User: An aspartate on a strand of my target, a bacterial PEP-CTERM/exosortase system-associated acyltransferase, sits ringed by hydrogen bonds from a nanobody.

Target: MLSVSNTMISKSIENNVKLIDAYNYWFDVVPVDTIKLLEEAYRLRYQVYCKENNFETPDAFPDDCETDEFDTRSVHSLLFDRLSRSFVGTVRIILPQRYTPGRSFPIQNICSHPLLADRKLGCTQAAAEISRFAISKEYRRKAEDYRITGASSSYLHERLPVSKELIMPCITLGLIKAIMQMSVEHGITELFAVMEPALLRLLSRFSIYFRPIGPLVDYHGMRQPCYSNIETLMDRVRKERIDVWEVITDEGRLLKRQERAVHFCT

Starting nanobody: EVKLVESGGGLVQPGGSLRLSCAASGSTSDIYFMGWYRQTPGKQRDLVADISRSGNKNYGDSVKGRFTISRDNTKNTVYLQMNSLKPEDTAVYYCYGSTLDTDKYWGQGTQVTVSS

Backbone model:
């Protein structure tokens, strides 16, 4: 049985609309570069982790802003729905510490692996941990309702199928694109995560593979410590799913900028 | 208050090229999307192209492959390189800017005429 993502891509091809064009019509990655945008990311995290999923206690966050000690050393992105003009998701990457490399990342406290060795991570400054990969059910539902009931004069809106099966995969790909943008901007080539197994399975349907690097851990539910090298990941996506590659690399443009950034690692 | 000023329109032969520019001034820090719409008499404005502050681009079907949008965030300026122009591209081209909220701003328009 074909995956949901494969079925939706087939429907997009049948409507003679390329996935990259549909994605760019619907969504934009917004780098969090102002205090106002940072508050939006924190409020979206509160909505997801405190209200929708009960991963965190609401009492700990009286300002309705979910934060932790890693935020000051992180970069963030929001996923903007261009049609409903609302933020539907967010993601951050935690950047390496310059002075204490062995304690840079939360994953180092729950997983032992040679890739996580203090000396190796501190020397490169090219590793990051993905966390707070969050999609709000409430905000997604509002965005979906706008596509069904909202008036639109856009040419592409009339040609794109209105389907809940299309929205969620595109949101996921948009957040992966956000990770790639932040990684290029900060010279990151190595990504760590502690990921829900369901998210790993979804990403694999897009040919986006993170390698397990330890056993499942109880980390806000059972989670998989995992790793990917960005170049290897992108090469495989390009080979197996060129349509997905076009979305997450902005038709390759992000990889050209990464090549220039990497030469400063020494 | 935001002001958008277009330049670069004019008369060109089929197959020719033009480059449009649009500079934003005033309270520009909230402008996230910038781009171009065009309008022929008796029709509604159609998207030509837009570009976000982060560089994401979107093109109308009739211009994709022929037009290139670009943006200089330090100058608050958007550019439209129009190649392989056709008589069907004849229109008034309007610069627009948009916030992540609902605010939109429009330029006065510049005439582009493609005629032999």
């Amino acid at each position: 049985m074909l995956s949901v993502s494969n079925t939706m891509i087939s429907k997009s091809i049948e409507n003679n609309v390329k996935l990259i064009d549909a994605y760019n019509y619907w969504f934009d990655v917004v780098p969090v570069d102002t205090i106002k945008l940072l508050e939006e990311a924190y409020r979206l995290r509160y909505q997801v982790y405190c209200k929708e999923n009960n991963f965190e206690t609401p009492d700990a966050f009286p300002d309705d802003c979910e934060t932790d000690e890693f935020d000051t050393r992180s970069v963030h992105s929001l996923l903007f729905d261009r049609l409903s003009r609302s933020f539907v998701g967010t993601v951050r990457i935690i950047l390496p510490q310059r002075y204490t490399p062995g304690r840079s990342f939360p994953i180092q406290n729950i997983c032992s692996h040679p890739l996580l060795a203090d000396r190796k991570l501190g020397c490169t400054q090219a590793a990051a941990e993905i966390s707070r990969f969050a999609i709000s059910k409430e905000y997604r539902r509002k965005a979906e309702d706008y596509r069904i009931t909202g008036a639109s004069s856009s040419y592409l809106h009339e040609r794109l199928p209105v389907s809940k099966e299309l929205i969620m995969p595109c949101i996921t790909l948009g957040l992966i694109k956000a990770i790639m943008q932040m990684s290029v901007e900060h010279g990151i080539t190595e990504l760590f995560a502690v990921m829900e197994p369901a998210l790993l399975r979804l990403l694999s349907r897009f040919s986006i593979y993170f390698r397990p690097i330890g056993p499942l851990v109880d980390y806000h539910g059972m989670r998989q410590p995992c790793y990917s090298n960005i170049e290897t990941l992108m090469d495989r996506v390009r080979k197996e799913r060129i349509d997905v590659w076009e979305v997450i690399t902005d038709e390759g443009r992000l990889l050209k900028r990464q090549e220039r950034a990497v030469h400063f690692c020494t | 208050e935001v002001k958008l000023v277009e330049s670069g329109g004019g008369l060109v032969q089929p197959g020719g090229s033009l480059r449009l520019s649009c500079a934003a001034s005033g309270s520009t820090s909230d402008i996230y999307f910038m781009g171009w719409y065009r309008q022929t008499p008796g029709k509604q404005r159609d998207l030509v192209a837009d570009i976000s502050r982060s560089g994401n681009k979107n093109y109308g079907d009739s211009v994709k492959g022929r037009f290139t949008i670009s943006r200089d965030n330090t100058k608050n300026t958007v550019y439209l390189q129009m190649n392989s122009l056709k008589p069907e591209d004849t229109a008034v081209y309007y610069c627009y800017g948009s916030t992540l909220d609902t605010d939109k701003y429009w330029g006065q328009g510049t005439q582009v005429t493609v005629s032999s």

How do the two meet?

Model: All structures and binding effects here are computed, not measured. Numbering runs sequentially along each chain, without an antibody scheme. That aspartate is Asp28, and it hydrogen-bonds to binder Tyr32 in CDR1 and Ser52 and Asn56 in CDR2. Binder Asp50 pairs with target Arg82, while CDR3 reaches target Val30, Lys36, Phe80 and Arg85.

User: Does Asn58Tyr, in CDR2, make this binder stickier?

Model: No, it is predicted to be less sticky. Asn58 only grazes target Asn24, Tyr25, Arg82 and Leu156, whereas the tyrosine rests against Asn24, Tyr25 and Leu156. The added packing does not explain the loss. The starting design remains the current lead.

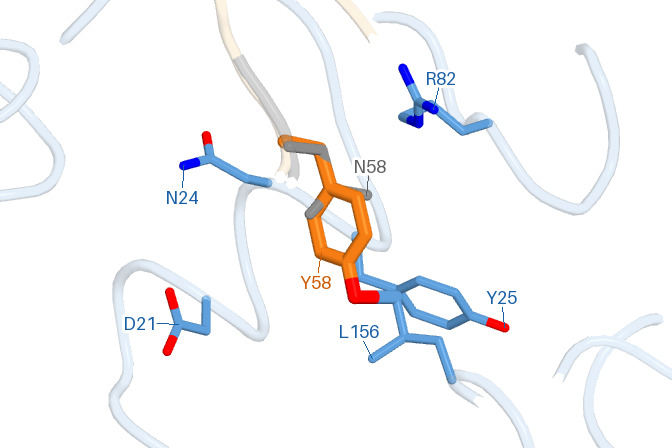
Asn58Tyr, with the old side chain gray, the new one orange, and target Asp21, Asn24, Tyr25, Arg82 and Leu156 blue. Only one of the repeated predictions is pictured each time, with dashes for its possible hydrogen bonds; only those that persist from model to model count as bonds in the text.

User: How does the Tyr32Trp variant bind compared with the current lead?

Model: It is predicted to bind more tightly and becomes the current lead. Both rings hydrogen-bond to target Asp28 and lie against Val30. Tryptophan gives up a bond to the target's Val29 backbone but reaches Pro31, so its broader nonpolar face probably more than repays that loss.

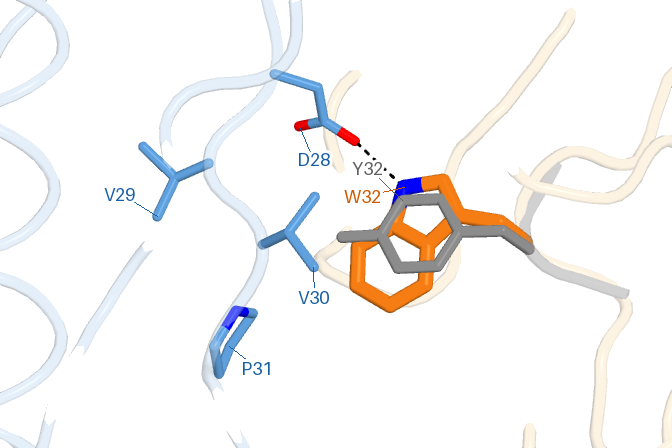
Tyr32Trp beside target Asp28, Val29, Val30 and Pro31.

User: How does Asn58Thr alter the interaction?

Model: The predicted interaction is greatly diminished. In the current lead, Asn58 now hydrogen-bonds to the backbone of target Asn24 and Tyr25. Threonine instead touches Tyr25 and bonds to target Arg82. Like tyrosine, it lacks the amide that seems to suit this stretch of backbone.

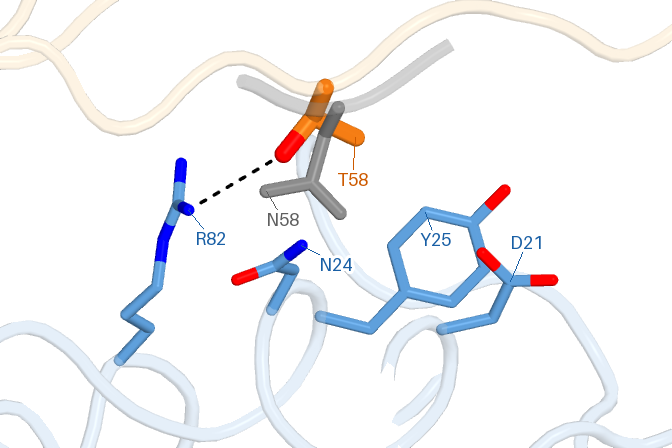
Asn58Thr with target Asp21, Asn24, Tyr25 and Arg82.

User: Say we put Leu100Tyr into CDR3. Gain, loss, or no real change?

Model: A large predicted loss. Leu100 nestles against target Val30 and Phe80, while the tyrosine variant cannot be placed reliably. A longer, rigid side chain with a polar tip may fit that greasy patch poorly.

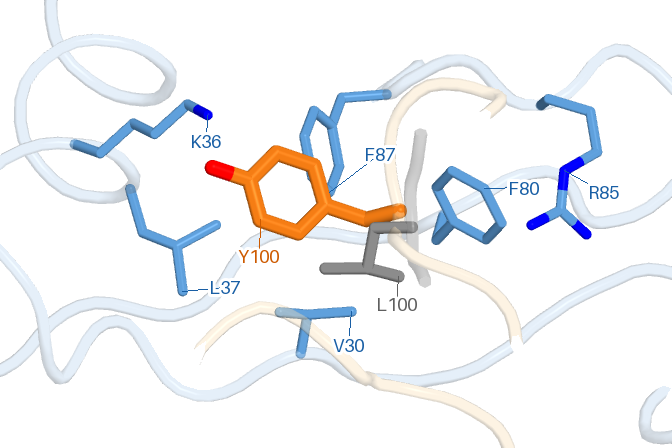
Leu100Tyr among target Val30, Lys36, Leu37, Phe80, Arg85 and Phe87.

User: Does Thr99Trp, next door in CDR3, make the binder stickier?

Model: No, it is expected to be far less sticky. Thr99 bonds to target Arg85 through its backbone, and the variant has no dependable binding geometry. Tryptophan has the same backbone atoms, so that contact alone offers no explanation, though the bulk might distort the loop.

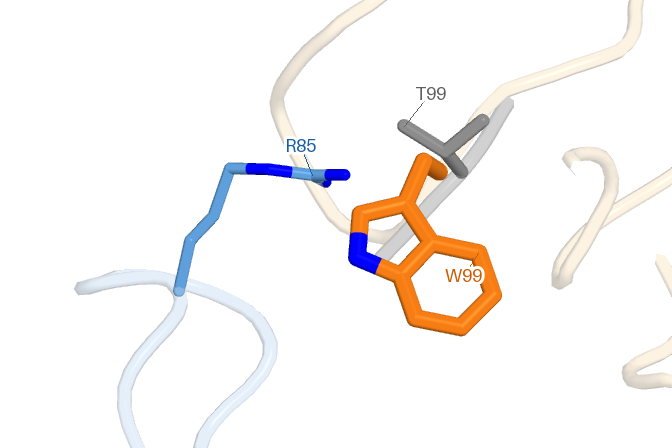
Thr99Trp laid onto the earlier design's pose, beside target Arg85.

User: Describe how Trp32Phe binds compared with the current lead.

Model: It is predicted to bind far more weakly. Trp32 bonds to target Asp28 and covers Val30 and Pro31, but where the phenylalanine variant sits is uncertain. Phenylalanine lacks the hydrogen-bond donor of tryptophan and tyrosine, suggesting that a ring alone does not satisfy Asp28.

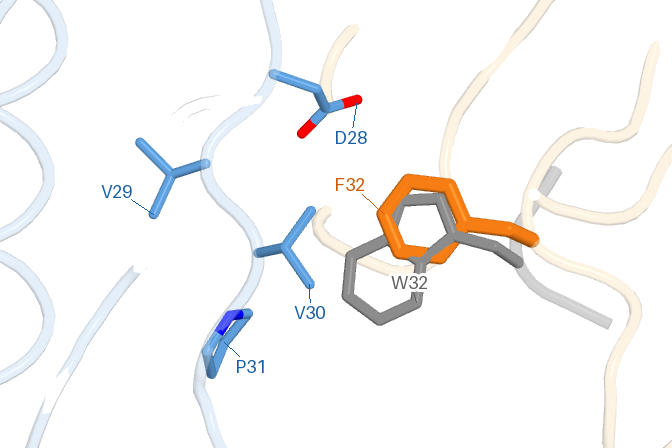
Trp32Phe with target Asp28, Val29, Val30 and Pro31.

User: What does Asn56His, in CDR2, do to the interaction?

Model: The computed interaction is sharply diminished. Asn56 fits against target Asn24 and Asp28, hydrogen-bonding to Asp28 and the Phe27 backbone. No trustworthy arrangement emerges with histidine, whose larger ring may be unable to reproduce the amide's bonding geometry.

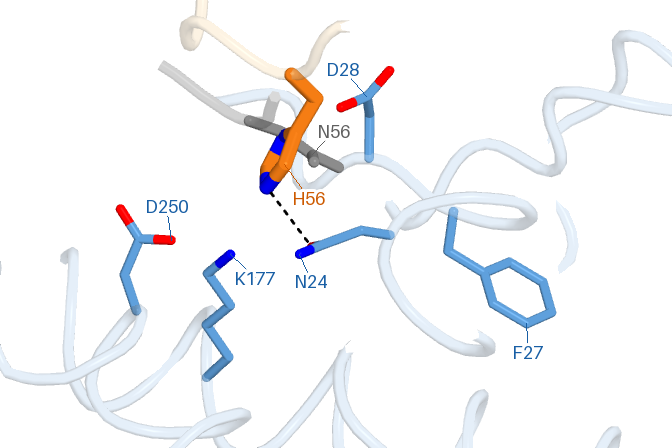
Asn56His near target Asn24, Phe27, Asp28, Lys177 and Asp250.

User: Suppose CDR2 carries Arg53Trp. Gain, loss, or no real change?

Model: A large loss is predicted. Neither side chain keeps a consistent hold on the target, so direct contacts do not explain it. Binder Asn58 does lose its bond to the target's Asn24 backbone, which may reflect a disturbed loop.

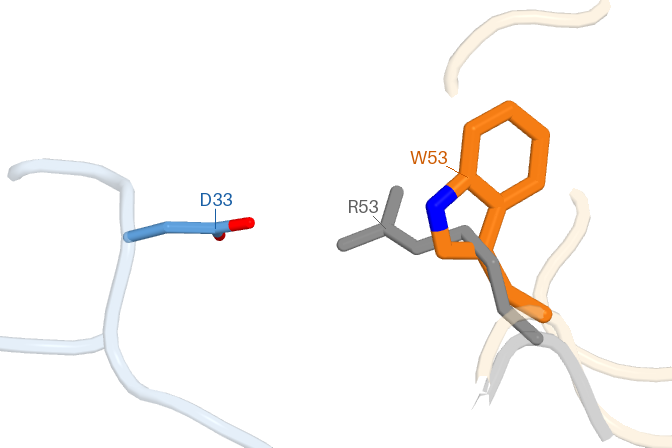
Arg53Trp and target Asp33.

User: Does Gly55Ala+Thr102Asp make the binder stickier?

Model: Yes, it is predicted to be stickier, and both mutations enter the current lead. In CDR3, Thr102 leans on target Arg85, and aspartate keeps that contact while adding a salt bridge. In CDR2, neither Gly55 nor Ala55 steadily touches the target. Binder Ser54 and Ser98 lose hydrogen bonds to target Asp28 and Arg85, respectively. The charge pair may help, or alanine may stiffen its loop, but this trial cannot separate them.

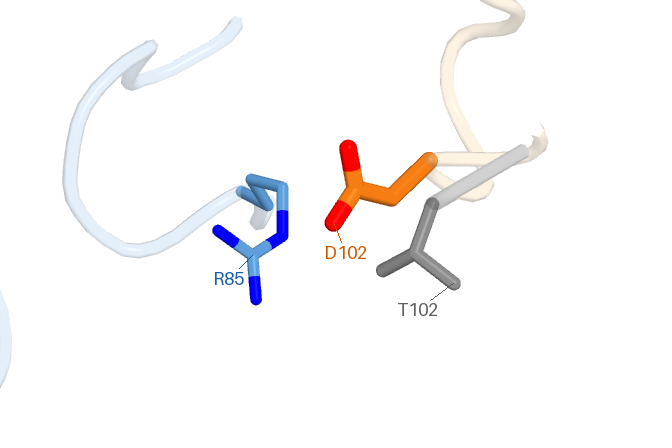
Thr102Asp beside target Arg85.

User: How does Leu100Val+Asp101Trp, in CDR3, bind compared with the current lead?

Model: It is modelled as binding far more weakly. The shorter valine keeps target Phe80 but trades Val30 for Phe87. Tryptophan replaces a salt bridge to target Lys36 with packing against Lys36, Leu37 and Glu40, plus a hydrogen bond to Glu40. The binder shifts, and its Ser54 and Asn56 lose bonds to target Val29 and Asn24. The new contacts apparently fail to compensate, though neither mutation can be blamed alone.

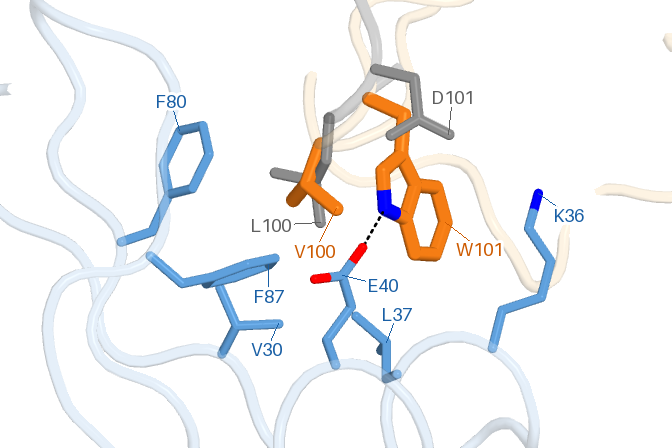
Leu100Val+Asp101Trp with target Val30, Lys36, Leu37, Glu40, Phe80 and Phe87.

User: How does Phe33Leu+Leu100Phe alter the interaction?

Model: It is greatly diminished in the prediction. In CDR1, Phe33 lies against target Phe80 and Arg82, whereas leucine merely brushes Arg82. Binder Phe100 adds target Leu37 and Phe87 to the Val30 and Phe80 contacts, but the binder moves, and its Trp32 leaves target Asp28, Val30 and Pro31. That displacement plausibly matters, and either mutation could cause it.

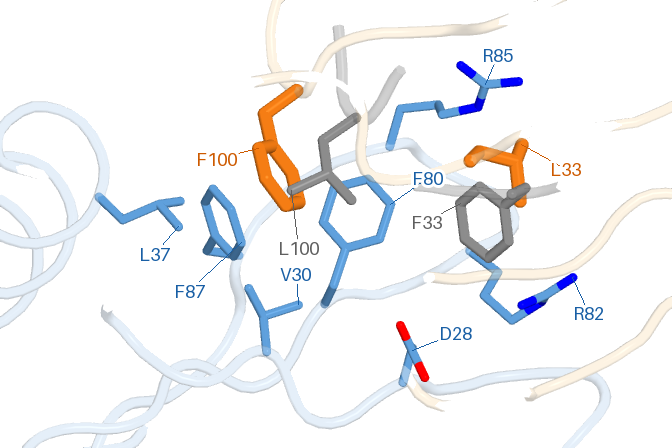
Phe33Leu+Leu100Phe among target Asp28, Val30, Leu37, Phe80, Arg82, Arg85 and Phe87.

User: Say we introduce Lys57Ile+Asp102Thr. Gain, loss, or no real change?

Model: No real change is predicted, so the current lead stays. In CDR2, isoleucine removes a positive charge near target Arg253 and just skims Asn24. Threonine still touches target Arg85 but forfeits the salt bridge. Relieved repulsion may offset lost attraction, or both effects may be small.

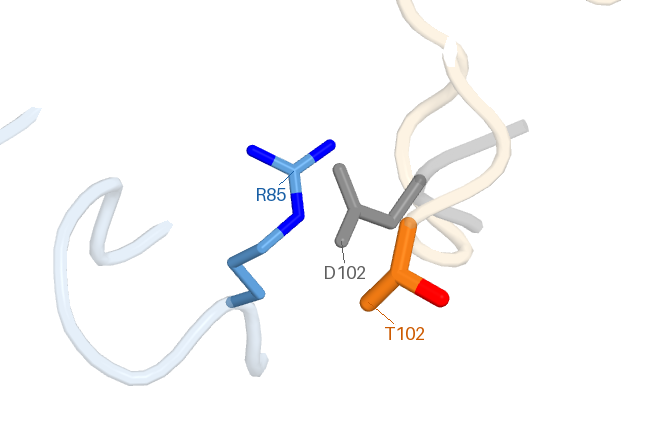
Asp102Thr beside target Arg85.

User: Does the reversal Trp32Tyr make the binder stickier now?

Model: No, it is computed to be less sticky. Tyrosine keeps the bond to target Asp28 and the Val30 contact, and regains the Val29 backbone bond, but misses Pro31. Binder Asn56 also loses its bond to target Asn24. Again, the larger ring appears to suit this surface better.

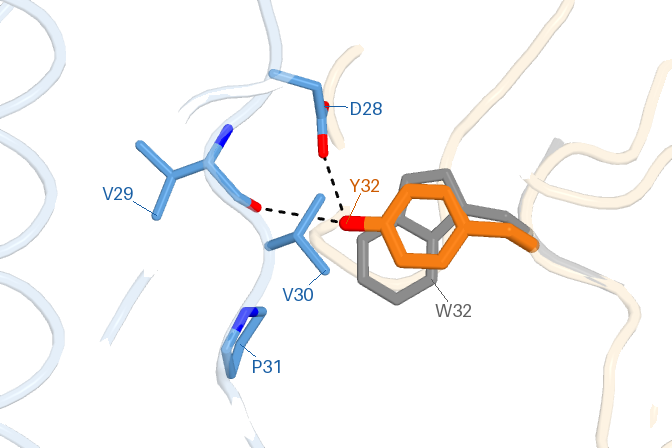
Trp32Tyr with target Asp28, Val29, Val30 and Pro31.

User: Describe how Lys57Arg binds compared with the current lead.

Model: It is predicted to bind more tightly and becomes the current lead. Lysine sits near the like charge of target Arg253. Arginine does too, but it packs against Arg253 and forms a salt bridge with target Asp250, while binder Asn58 settles against target Asn24. The long side chain and flat guanidinium group probably allow contacts that neither lysine nor isoleucine makes.

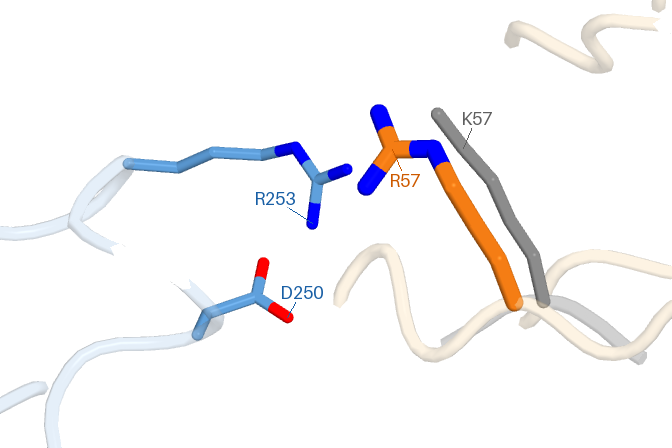
Lys57Arg with target Asp250 and Arg253.

User: What does Asp101Glu do to the interaction?

Model: It leaves the predicted interaction essentially unaltered and is not carried forward. In the current lead, Asp101 only grazes target Arg85, while the longer glutamate forms a salt bridge with target Lys36. The cost of shedding water and ordering flexible side chains may cancel that attraction.

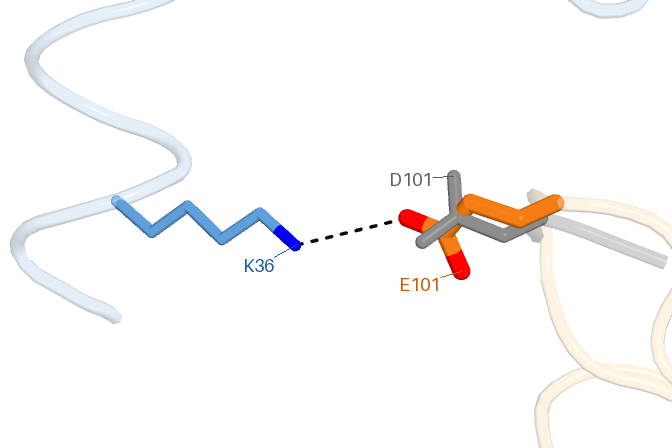
Asp101Glu and target Lys36.

User: Suppose the binder carries Trp32Ile. Gain, loss, or no real change?

Model: A large predicted loss. Isoleucine keeps target Val30 but loses Pro31 and the Asp28 hydrogen bond. New contacts elsewhere, including a salt bridge from binder Arg53 to target Asp33, do not rescue it. As with phenylalanine, the missing donor is a likely cause.

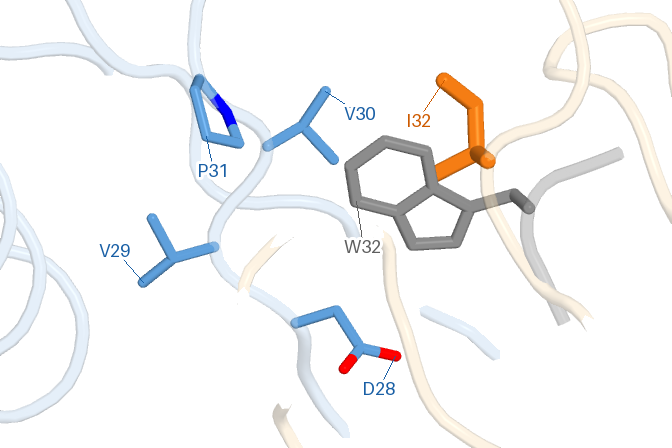
Trp32Ile beside target Asp28, Val29, Val30 and Pro31.

User: Does Asp50Val+Arg57Pro, in CDR2, make the binder stickier?

Model: No, it is predicted to be far less sticky. Valine loses the salt bridge to target Arg82 and only brushes Arg82 and Leu156. Proline abandons target Asp250 and Arg253, and neighbouring CDR2 hydrogen bonds rearrange. Lost charge pairing and proline's constrained backbone could both contribute, but the mutations' shares are unknown.

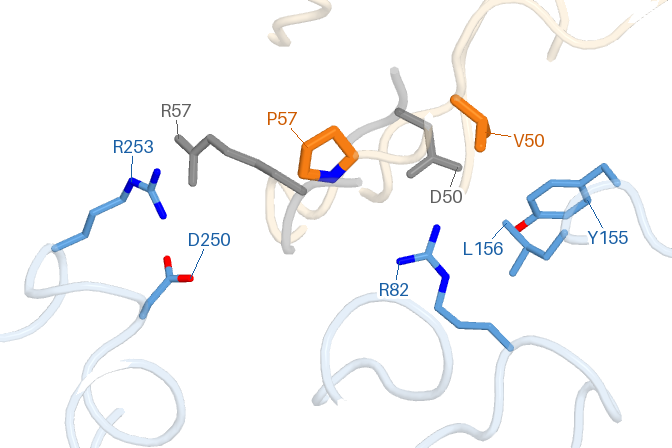
Asp50Val+Arg57Pro with target Arg82, Tyr155, Leu156, Asp250 and Arg253.

User: Which design comes out best overall?

Model: The one carrying Tyr32Trp+Gly55Ala+Lys57Arg+Thr102Asp. It is predicted to bind far better than the start, with a confidently modelled interface.

Final sequence: EVKLVESGGGLVQPGGSLRLSCAASGSTSDIWFMGWYRQTPGKQRDLVADISRSANRNYGDSVKGRFTISRDNTKNTVYLQMNSLKPEDTAVYYCYGSTLDDDKYWGQGTQVTVSS

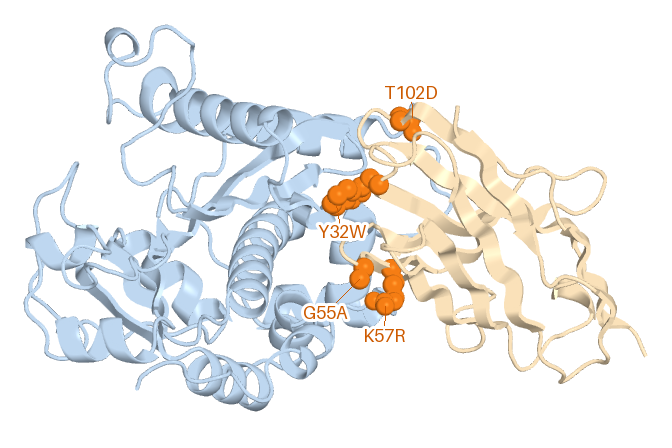
The whole final complex, with the target pale blue, the binder pale orange and side chains that differ from the start as orange spheres.

User: What does this target want from a binder?

Model: The predictions favor a broad ring with a hydrogen-bond donor at binder position 32, where tryptophan bonds to target Asp28 and covers Val30 and Pro31. In CDR2, they favor compact amides at 56 and 58 for the target's backbone at Asn24, Tyr25 and Phe27, and arginine at 57 to reach target Asp250. In CDR3, leucine at 100 suits the nonpolar patch of target Val30 and Phe80.

The favored design also sets binder Phe33 against target Phe80, pairs binder Asp50 and Asp102 with target Arg82 and Arg85, and carries Ala55. These preferences are less certain, because each position changes only alongside another.

The predictions argue against side chains without a donor at binder position 32, tryptophan at 53 or 99, tyrosine at 100, and replacing Asn56 or Asn58. They also disfavor extra packing that comes at the price of shifting the binder on the target's strand around Asp28.